Student: The target is an MmcQ/YjbR family DNA-binding protein from Maritalea.

Target sequence: MLSREEFEAYCFALPHTTHVVQWGNASVFKIGGKIFAIYSRWDTEDKDIISFKASDDSFRILPEQTGIAPAKYLARAKWVQVNEDAGWSAEDFHAYIENAYKIVFAKLPKKVKDTL

Starting antibody Fv: VH: DVQLQESGPSLVKPSQTLSLTCSVTGDSMTSGQWSWIRKFPGNRLEYMGYVAYTGYTRYNPSLKSRISITRDTSKNQYYLDLNSVTTEDTATYYCANVFSGYWGQGTLVTVSA VL: DIVLTQSPATLSVTPGNSVSLSCRASQSVGEFLHWYQQKSHESPRLLIKYADILMSGIPSRFRGRGRGTRFRLSINSVETEDFGMYFCQQLDSLPYTFGGGTKLEIK

Computed backbone of the complex, before any changes:
Amino acid sequence: MLSREEFEAYCFALPHTTHVVQWGNASVFKIGGKIFAIYSRWDTEDKDIISFKASDDSFRILPEQTGIAPAKYLARAKWVQVNEDAGWSAEDFHAYIENAYKIVFAKLPKKVKDTL
Amino acid sequence: DVQLQESGPSLVKPSQTLSLTCSVTGDSMTSGQWSWIRKFPGNRLEYMGYVAYTGYTRYNPSLKSRISITRDTSKNQYYLDLNSVTTEDTATYYCANVFSGYWGQGTLVTVSA
Amino acid sequence: DIVLTQSPATLSVTPGNSVSLSCRASQSVGEFLHWYQQKSHESPRLLIKYADILMSGIPSRFRGRGRGTRFRLSINSVETEDFGMYFCQQLDSLPYTFGGGTKLEIK
């Protein structure tokens, strides 16, 4: 499981990202004004979770794994959440967070992309 | 107006460490990815890796055992160290921010006995 | 590593004519492809970001198109200052590889 600091360091390293803390101390990252990844403790088991925008395939497949579920408040938008029980490496988190960034980037208006 | 400038030795002996500095002016390194790229004889470009302003690094796997990219935000500089060089490391080295399109002028480093 | 194949390797053109340069990726890079011009003894100059967005200060005769694995750079009515090397770079996956280049030269 990434720590909050490791999550933030990785997301800040992605190009053109912005950051806010919202919703009771959630660490929220955006590209072009749109959220792509969130670090929070919204799980009722008091575990850290990382939530991110998923591809259609990942949204269908990933929740079959232990520690991974459709994101509590974002399931209709095809978000997943991952906790420590998934046993993911840092490389696994980085790959899916980067893919979330790309999915959200691709949907930005060209006018917004021009500013990036 | 952001400008990048490479500095360091132009000649390095085999087995030594190649060390270069990139000085950034016209903006603070408060965001983005700060990269090293090299151009070999014959016009082949190779992306070497980056350091983010936060200190986070990612490297070309082909160089992972030999490369280190670091930064000093107080000096607005970042650095390349390439260990155990051979004559095959002879190239023009560029510092760049490839997502913003900023490139230094390049510095030729020759590896020769 | 994602391989970028640029064609043709050399393109000879008379000023005033239009040209199109090709860059093909070995796997999808989405829109994460940049185009550069590099003249002798100069640094690469970014022309087009994210496949089709023209950089500020670049003449409108340059146009990028493509997505996924196939990309083109068009130059309408080539001018004498346009001769030089052109490179594509993918920014989808590390290492952020470059193509082998196309040399644009006077016919």

Every structure and binding outcome here is predicted rather than measured.

Numbering sequentially along each chain, the first variant combines heavy-chain (HC) T54Y with light-chain (LC) Y50L. HC Thr54 rests on the target's Phe12, and LC Tyr50 on its Phe105. What happens?

Tutor: The calculation strongly disfavors the pair, and no reliable pose emerges. Tyrosine may crowd HC 54, or leucine may be a poor substitute for an aromatic ring against Phe105.

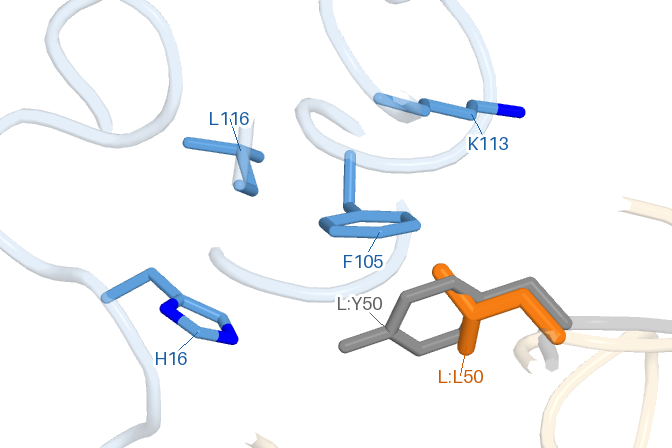
LC Y50L near target His16, Phe105, Lys113 and Leu116, with the old side chain gray, the new one orange and target residues blue. These views use one predicted model apiece and draw its polar contacts as dashes; the description keeps to bonds found in a majority of the models.

Student: What about HC S31G, Y56I and S100Y? Ser31 has no stable contact, and Ser100 grazes target His16. Tyr56 lies against target Tyr10, Ala13 and His94, hydrogen-bonding to the histidine.

Tutor: This variant is favored and becomes the current lead. HC Gly31 stays uninvolved, HC Ile56 packs on Ala9 and Tyr10, and HC Tyr100 covers His16. HC Tyr53 leaves Phe12, while HC Thr54 gains Ala9 and the LC Asp52 backbone bonds to Lys110. A ring probably covers His16 better than serine can, but no mutation can take sole credit.

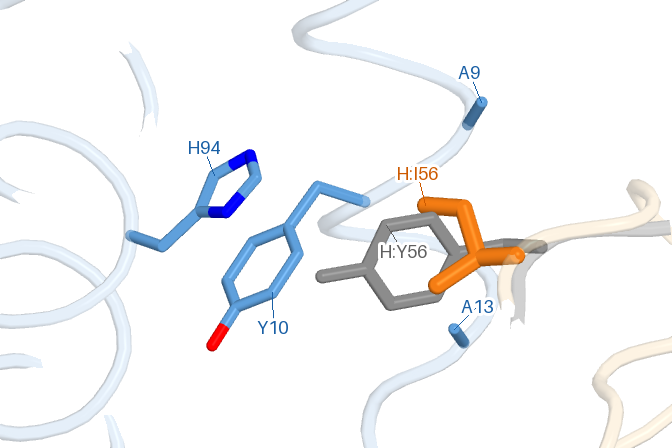
HC Y56I with target Ala9, Tyr10, Ala13 and His94.

Student: Suppose that lead takes HC Y100D and LC K49Q. HC Tyr100 sits on His16, and LC Lys49, a framework residue, touches target Asp114 and hydrogen-bonds to the backbone of Asp114 and Leu116.

Tutor: The calculation disfavors them. HC Asp100 hydrogen-bonds to His16, but LC Gln49 holds nothing steadily, and LC Ile53 loses target Lys113. Shorter, neutral glutamine may be unable to hold the target's tail as lysine does, and the lost ring may also matter.

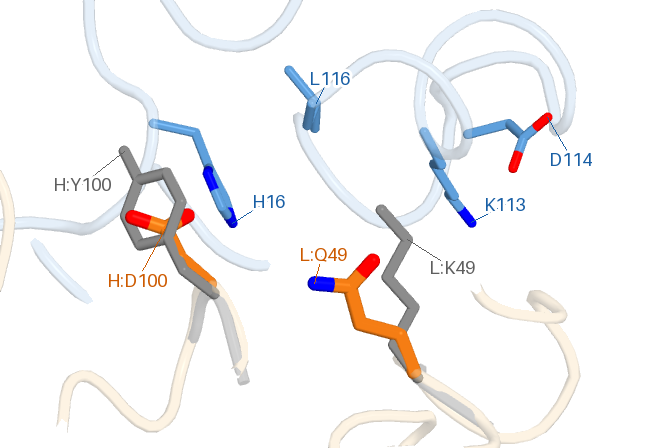
LC K49Q and HC Y100D with target His16, Lys113, Asp114 and Leu116.

Student: And HC F99W? In CDR-H3, Phe99 lies against Pro15 in a target loop.

Tutor: Tryptophan is favored, so it joins the current lead. It keeps Pro15, and its backbone now hydrogen-bonds to His16, although the LC Asp52 backbone bond to Lys110 goes. Proline packs well against aromatic faces, and the broader ring may seat CDR-H3 better.

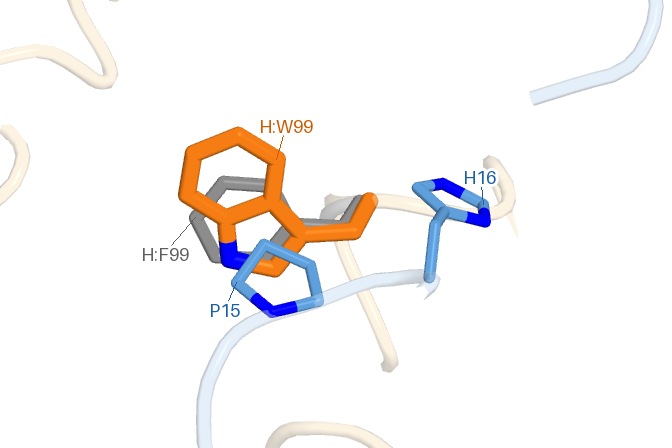
HC F99W with target Pro15 and His16.

Student: How does LC L91G fare? This CDR-L3 leucine has no regular contact with the target.

Tutor: It is heavily disfavored. Glycine makes no contact either, so the interface offers no explanation. Leucine may support the surrounding loops, where glycine would leave a cavity and add flexibility.

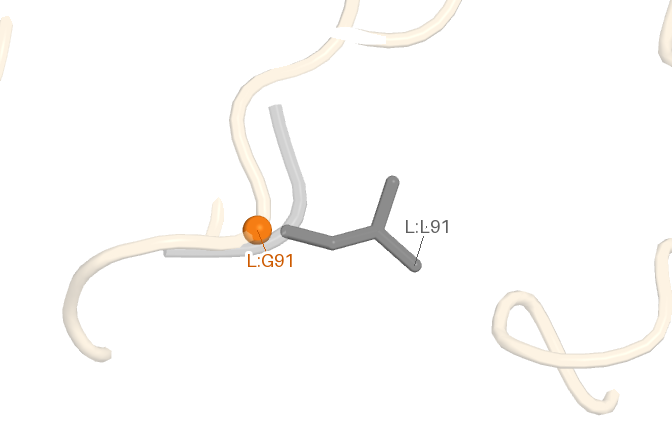
LC L91G, with no target residue close enough to draw.

Student: Next is LC D92N. Asp92 forms a salt bridge with target Lys102 and also bonds to it through its own backbone.

Tutor: The calculation sees little difference, and the current lead stays. LC Asn92 keeps the backbone bond and replaces the salt bridge with a hydrogen bond. A neutral polar partner apparently serves this lysine about as well.

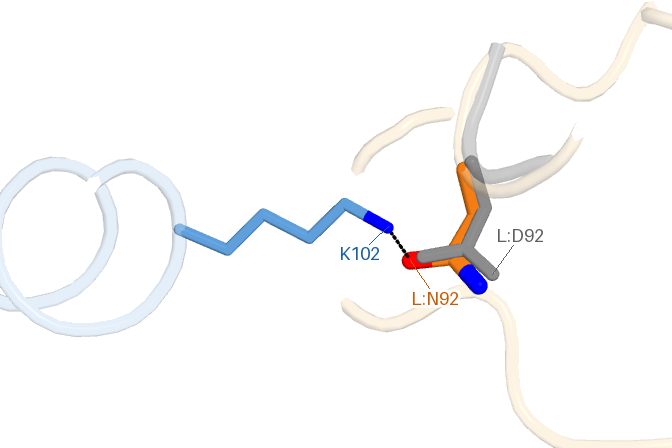
LC D92N with target Lys102.

Student: Take HC Y100Q with LC F32H and D52W. HC Tyr100 covers His16, LC Phe32 packs against Lys102 and Phe105, and LC Asp52 forms a salt bridge with Lys110.

Tutor: That combination is strongly disfavored and yields no trustworthy pose. It removes a ring, makes another smaller and more polar, and replaces a charge with bulk. Any of these could be responsible.

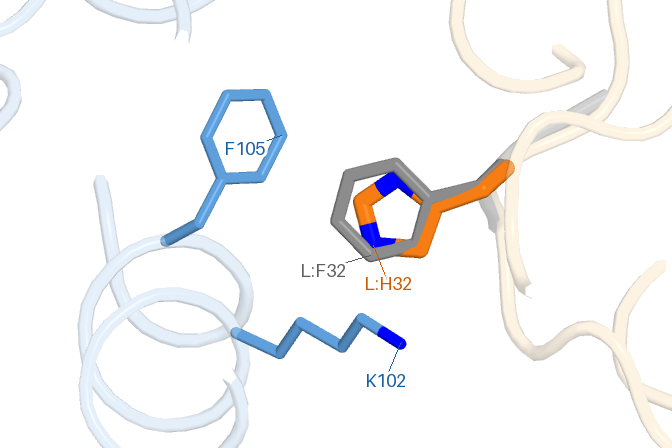
LC F32H, laid onto the earlier design's pose, with target Lys102 and Phe105.

Student: What of HC I56A with LC Y50H? HC Ile56 touches Ala9 and Tyr10, while LC Tyr50 packs on Phe105 and, in the current lead, hydrogen-bonds to His16.

Tutor: The calculation strongly disfavors this variant and cannot place it with confidence. Both side chains shrink, plausibly stripping nonpolar cover from separate helical patches. Their individual costs are unknown.

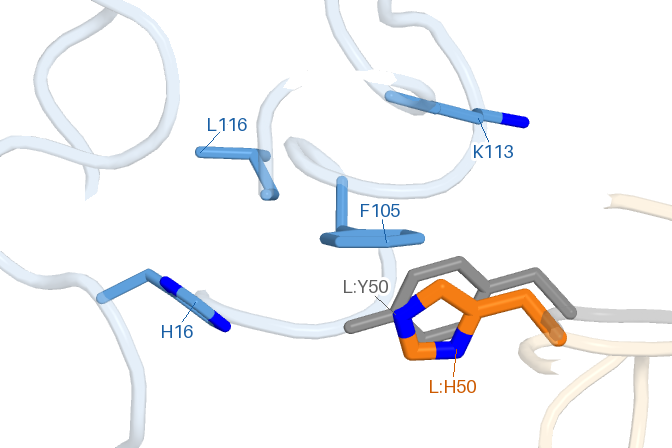
LC Y50H with target His16, Phe105, Lys113 and Leu116.

Student: And HC T54A alone? Thr54 touches Ala9 and hydrogen-bonds to its backbone.

Tutor: It is neither favored nor disfavored, so threonine stays. HC Ala54 only brushes Ala9, but HC Gly32 gains a backbone-to-backbone bond with Phe12, and HC Arg58 bonds to target His94. These may offset the loss.

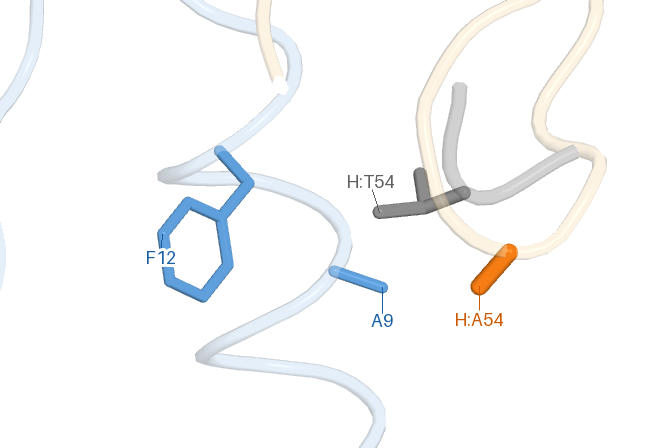
HC T54A with target Ala9 and Phe12.

Student: Consider HC A52Y and Y100F with LC E31V. HC Ala52 meets Ala13, and HC Tyr100 meets His16. LC Glu31 lies on Phe105 and forms a salt bridge with Lys113.

Tutor: They are strongly disfavored together. HC Tyr52 packs on Phe12 and Ala13 and bonds to the Phe12 backbone, and HC Phe100 keeps His16. However, LC Val31 loses both partners, HC Thr54 stops packing on Ala9, and HC Trp99 loses its His16 bond. The missing glutamate may be costly, or the bulky tyrosine may displace its neighbors.

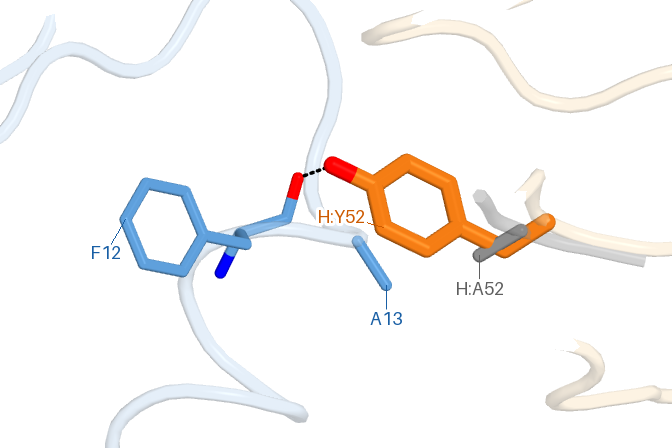
HC A52Y with target Phe12 and Ala13.

Student: How about HC G32V with LC E31G and S93D? HC Gly32 skims Phe12, Ala13 and Pro15, LC Glu31 holds Phe105 and Lys113, and LC Ser93 grazes Lys102.

Tutor: The calculation disfavors this set by a wide margin. None of the new residues makes a lasting contact, and HC Trp99 loses its bond to His16, though HC Tyr100 gains one. Losing LC Glu31 is again a suspect, but valine may also distort CDR-H1 where glycine fits.

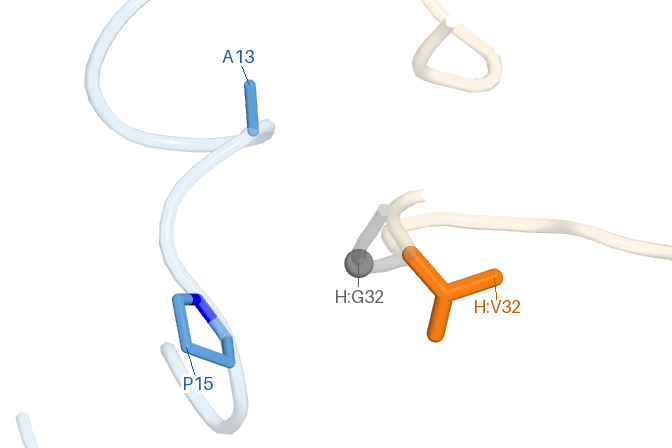
HC G32V with target Ala13 and Pro15.

Student: What does LC F32D do by itself? The phenylalanine packs against Lys102 and Phe105.

Tutor: It is sharply disfavored. The pose shifts, LC Asp32 hardly reaches Phe105, LC Glu31 loses that ring, and LC Tyr50 loses its bond to His16. Although a lysine is nearby, this spot seems to need a nonpolar face more than an opposite charge.

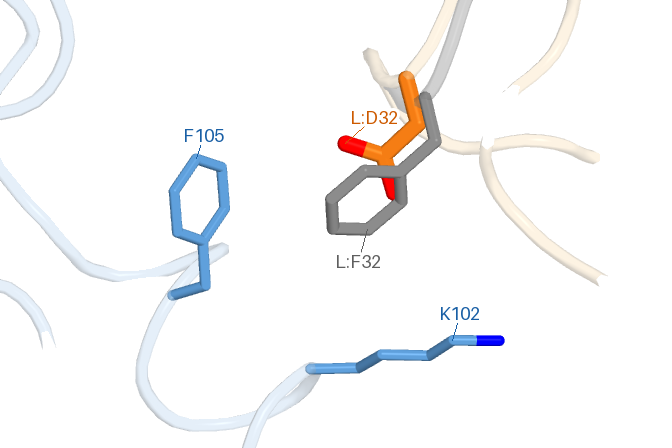
LC F32D with target Lys102 and Phe105.

Student: Suppose HC I56Y restores the original tyrosine, alongside LC D52E. HC Ile56 contacts Ala9 and Tyr10, and LC Asp52 pairs with Lys110.

Tutor: The result is about even, leaving the current lead in place. HC Tyr56 packs on Tyr10 and Ala13, LC Glu52 barely reaches Lys110, and HC Thr54 stops packing on Ala9. Unless the effects cancel, either large side chain suits HC 56, and the Lys110 salt bridge is dispensable.

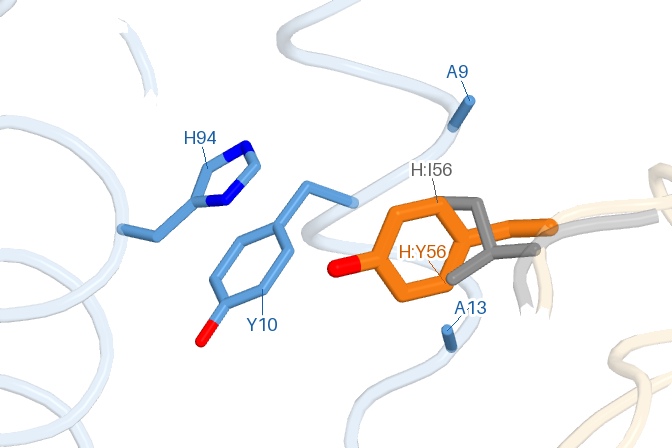
HC I56Y with target Ala9, Tyr10, Ala13 and His94.

Student: And LC L33F with L94F? Neither leucine steadily touches the target.

Tutor: The calculation favors the pair, and both enter the current lead. Neither phenylalanine makes a steady contact, and LC Tyr50 even loses its His16 bond, so contacts don't explain the gain. Firmer packing within the antibody is one possibility.

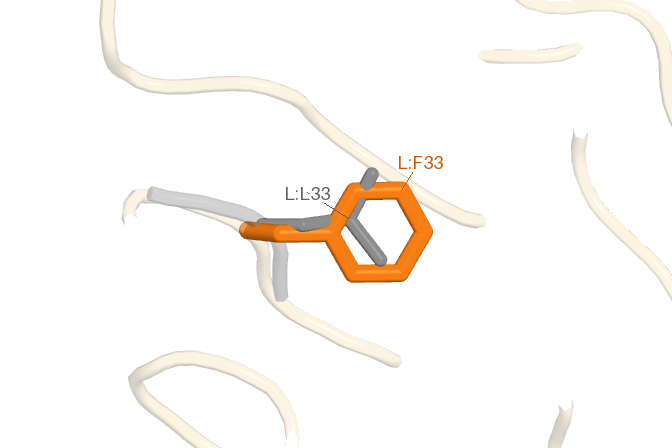
LC L33F, with no target residue near enough to show.

Student: What about HC T54V with LC Y50N and D52G? HC Thr54 packs on Ala9 and bonds to its backbone, LC Tyr50 rests on Phe105, and LC Asp52 pairs with Lys110.

Tutor: This variant is strongly disfavored. HC Val54 still packs on Ala9, but LC Asn50 scarcely touches Phe105 and LC Gly52 has no stable partner. HC Ile56 loses a contact with Ala13, HC Trp99 its His16 bond, and LC Ile53 its packing on Lys110. Since earlier variants tolerate losing the HC Thr54 bond or the LC Asp52 bridge, the missing tyrosine is the likeliest cause.

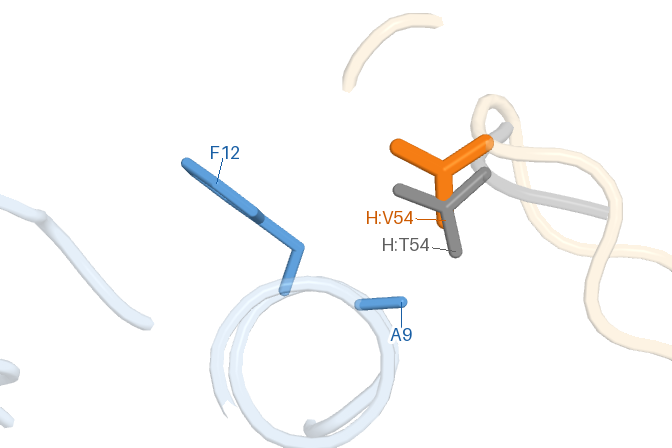
HC T54V with target Ala9 and Phe12.

Student: Which design is best overall?

Tutor: The one carrying HC S31G, Y56I, F99W and S100Y with LC L33F and L94F. The calculation strongly favors it over the start, and its predicted interface is confident.

Final sequence: VH: DVQLQESGPSLVKPSQTLSLTCSVTGDSMTGGQWSWIRKFPGNRLEYMGYVAYTGITRYNPSLKSRISITRDTSKNQYYLDLNSVTTEDTATYYCANVWYGYWGQGTLVTVSA VL: DIVLTQSPATLSVTPGNSVSLSCRASQSVGEFFHWYQQKSHESPRLLIKYADILMSGIPSRFRGRGRGTRFRLSINSVETEDFGMYFCQQLDSFPYTFGGGTKLEIK

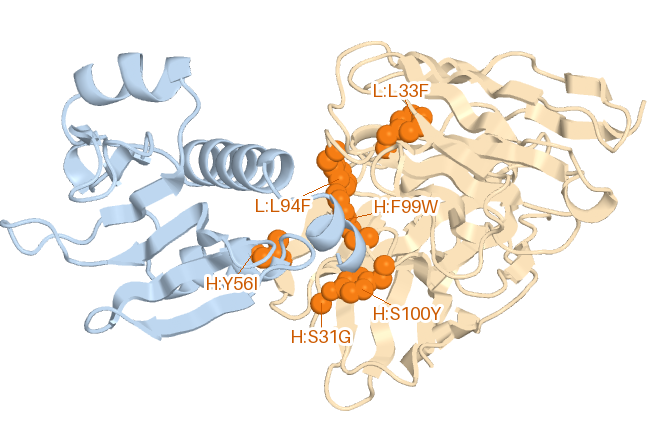
The final complex, with the target pale blue, the binder pale orange and side chains that differ from the start as orange spheres.

Student: So what does this target want from a binder?

Tutor: The predictions favor aromatic cover on its Pro15 and His16 loop, from tryptophan at HC 99 and probably a ring at HC 100. Along the Ala9 to Ala13 helix, they favor small residues at HC 52 and 54 and isoleucine or tyrosine at HC 56, with HC Gln33 bonding to the Ala13 backbone.

Around target Phe105, they favor LC Phe32 and Tyr50, with LC Glu31 reaching Lys113. LC Lys49 and Ile53 hold the target's tail, and aspartate or asparagine at LC 92 suits Lys102. Away from the target, the phenylalanine pair at LC 33 and 94 is favored.

The clearest things to avoid are aspartate at LC 32 and glycine at LC 91. Every variant replacing LC Tyr50 or Glu31 is also strongly disfavored, though always alongside other mutations, so the predictions favor keeping both.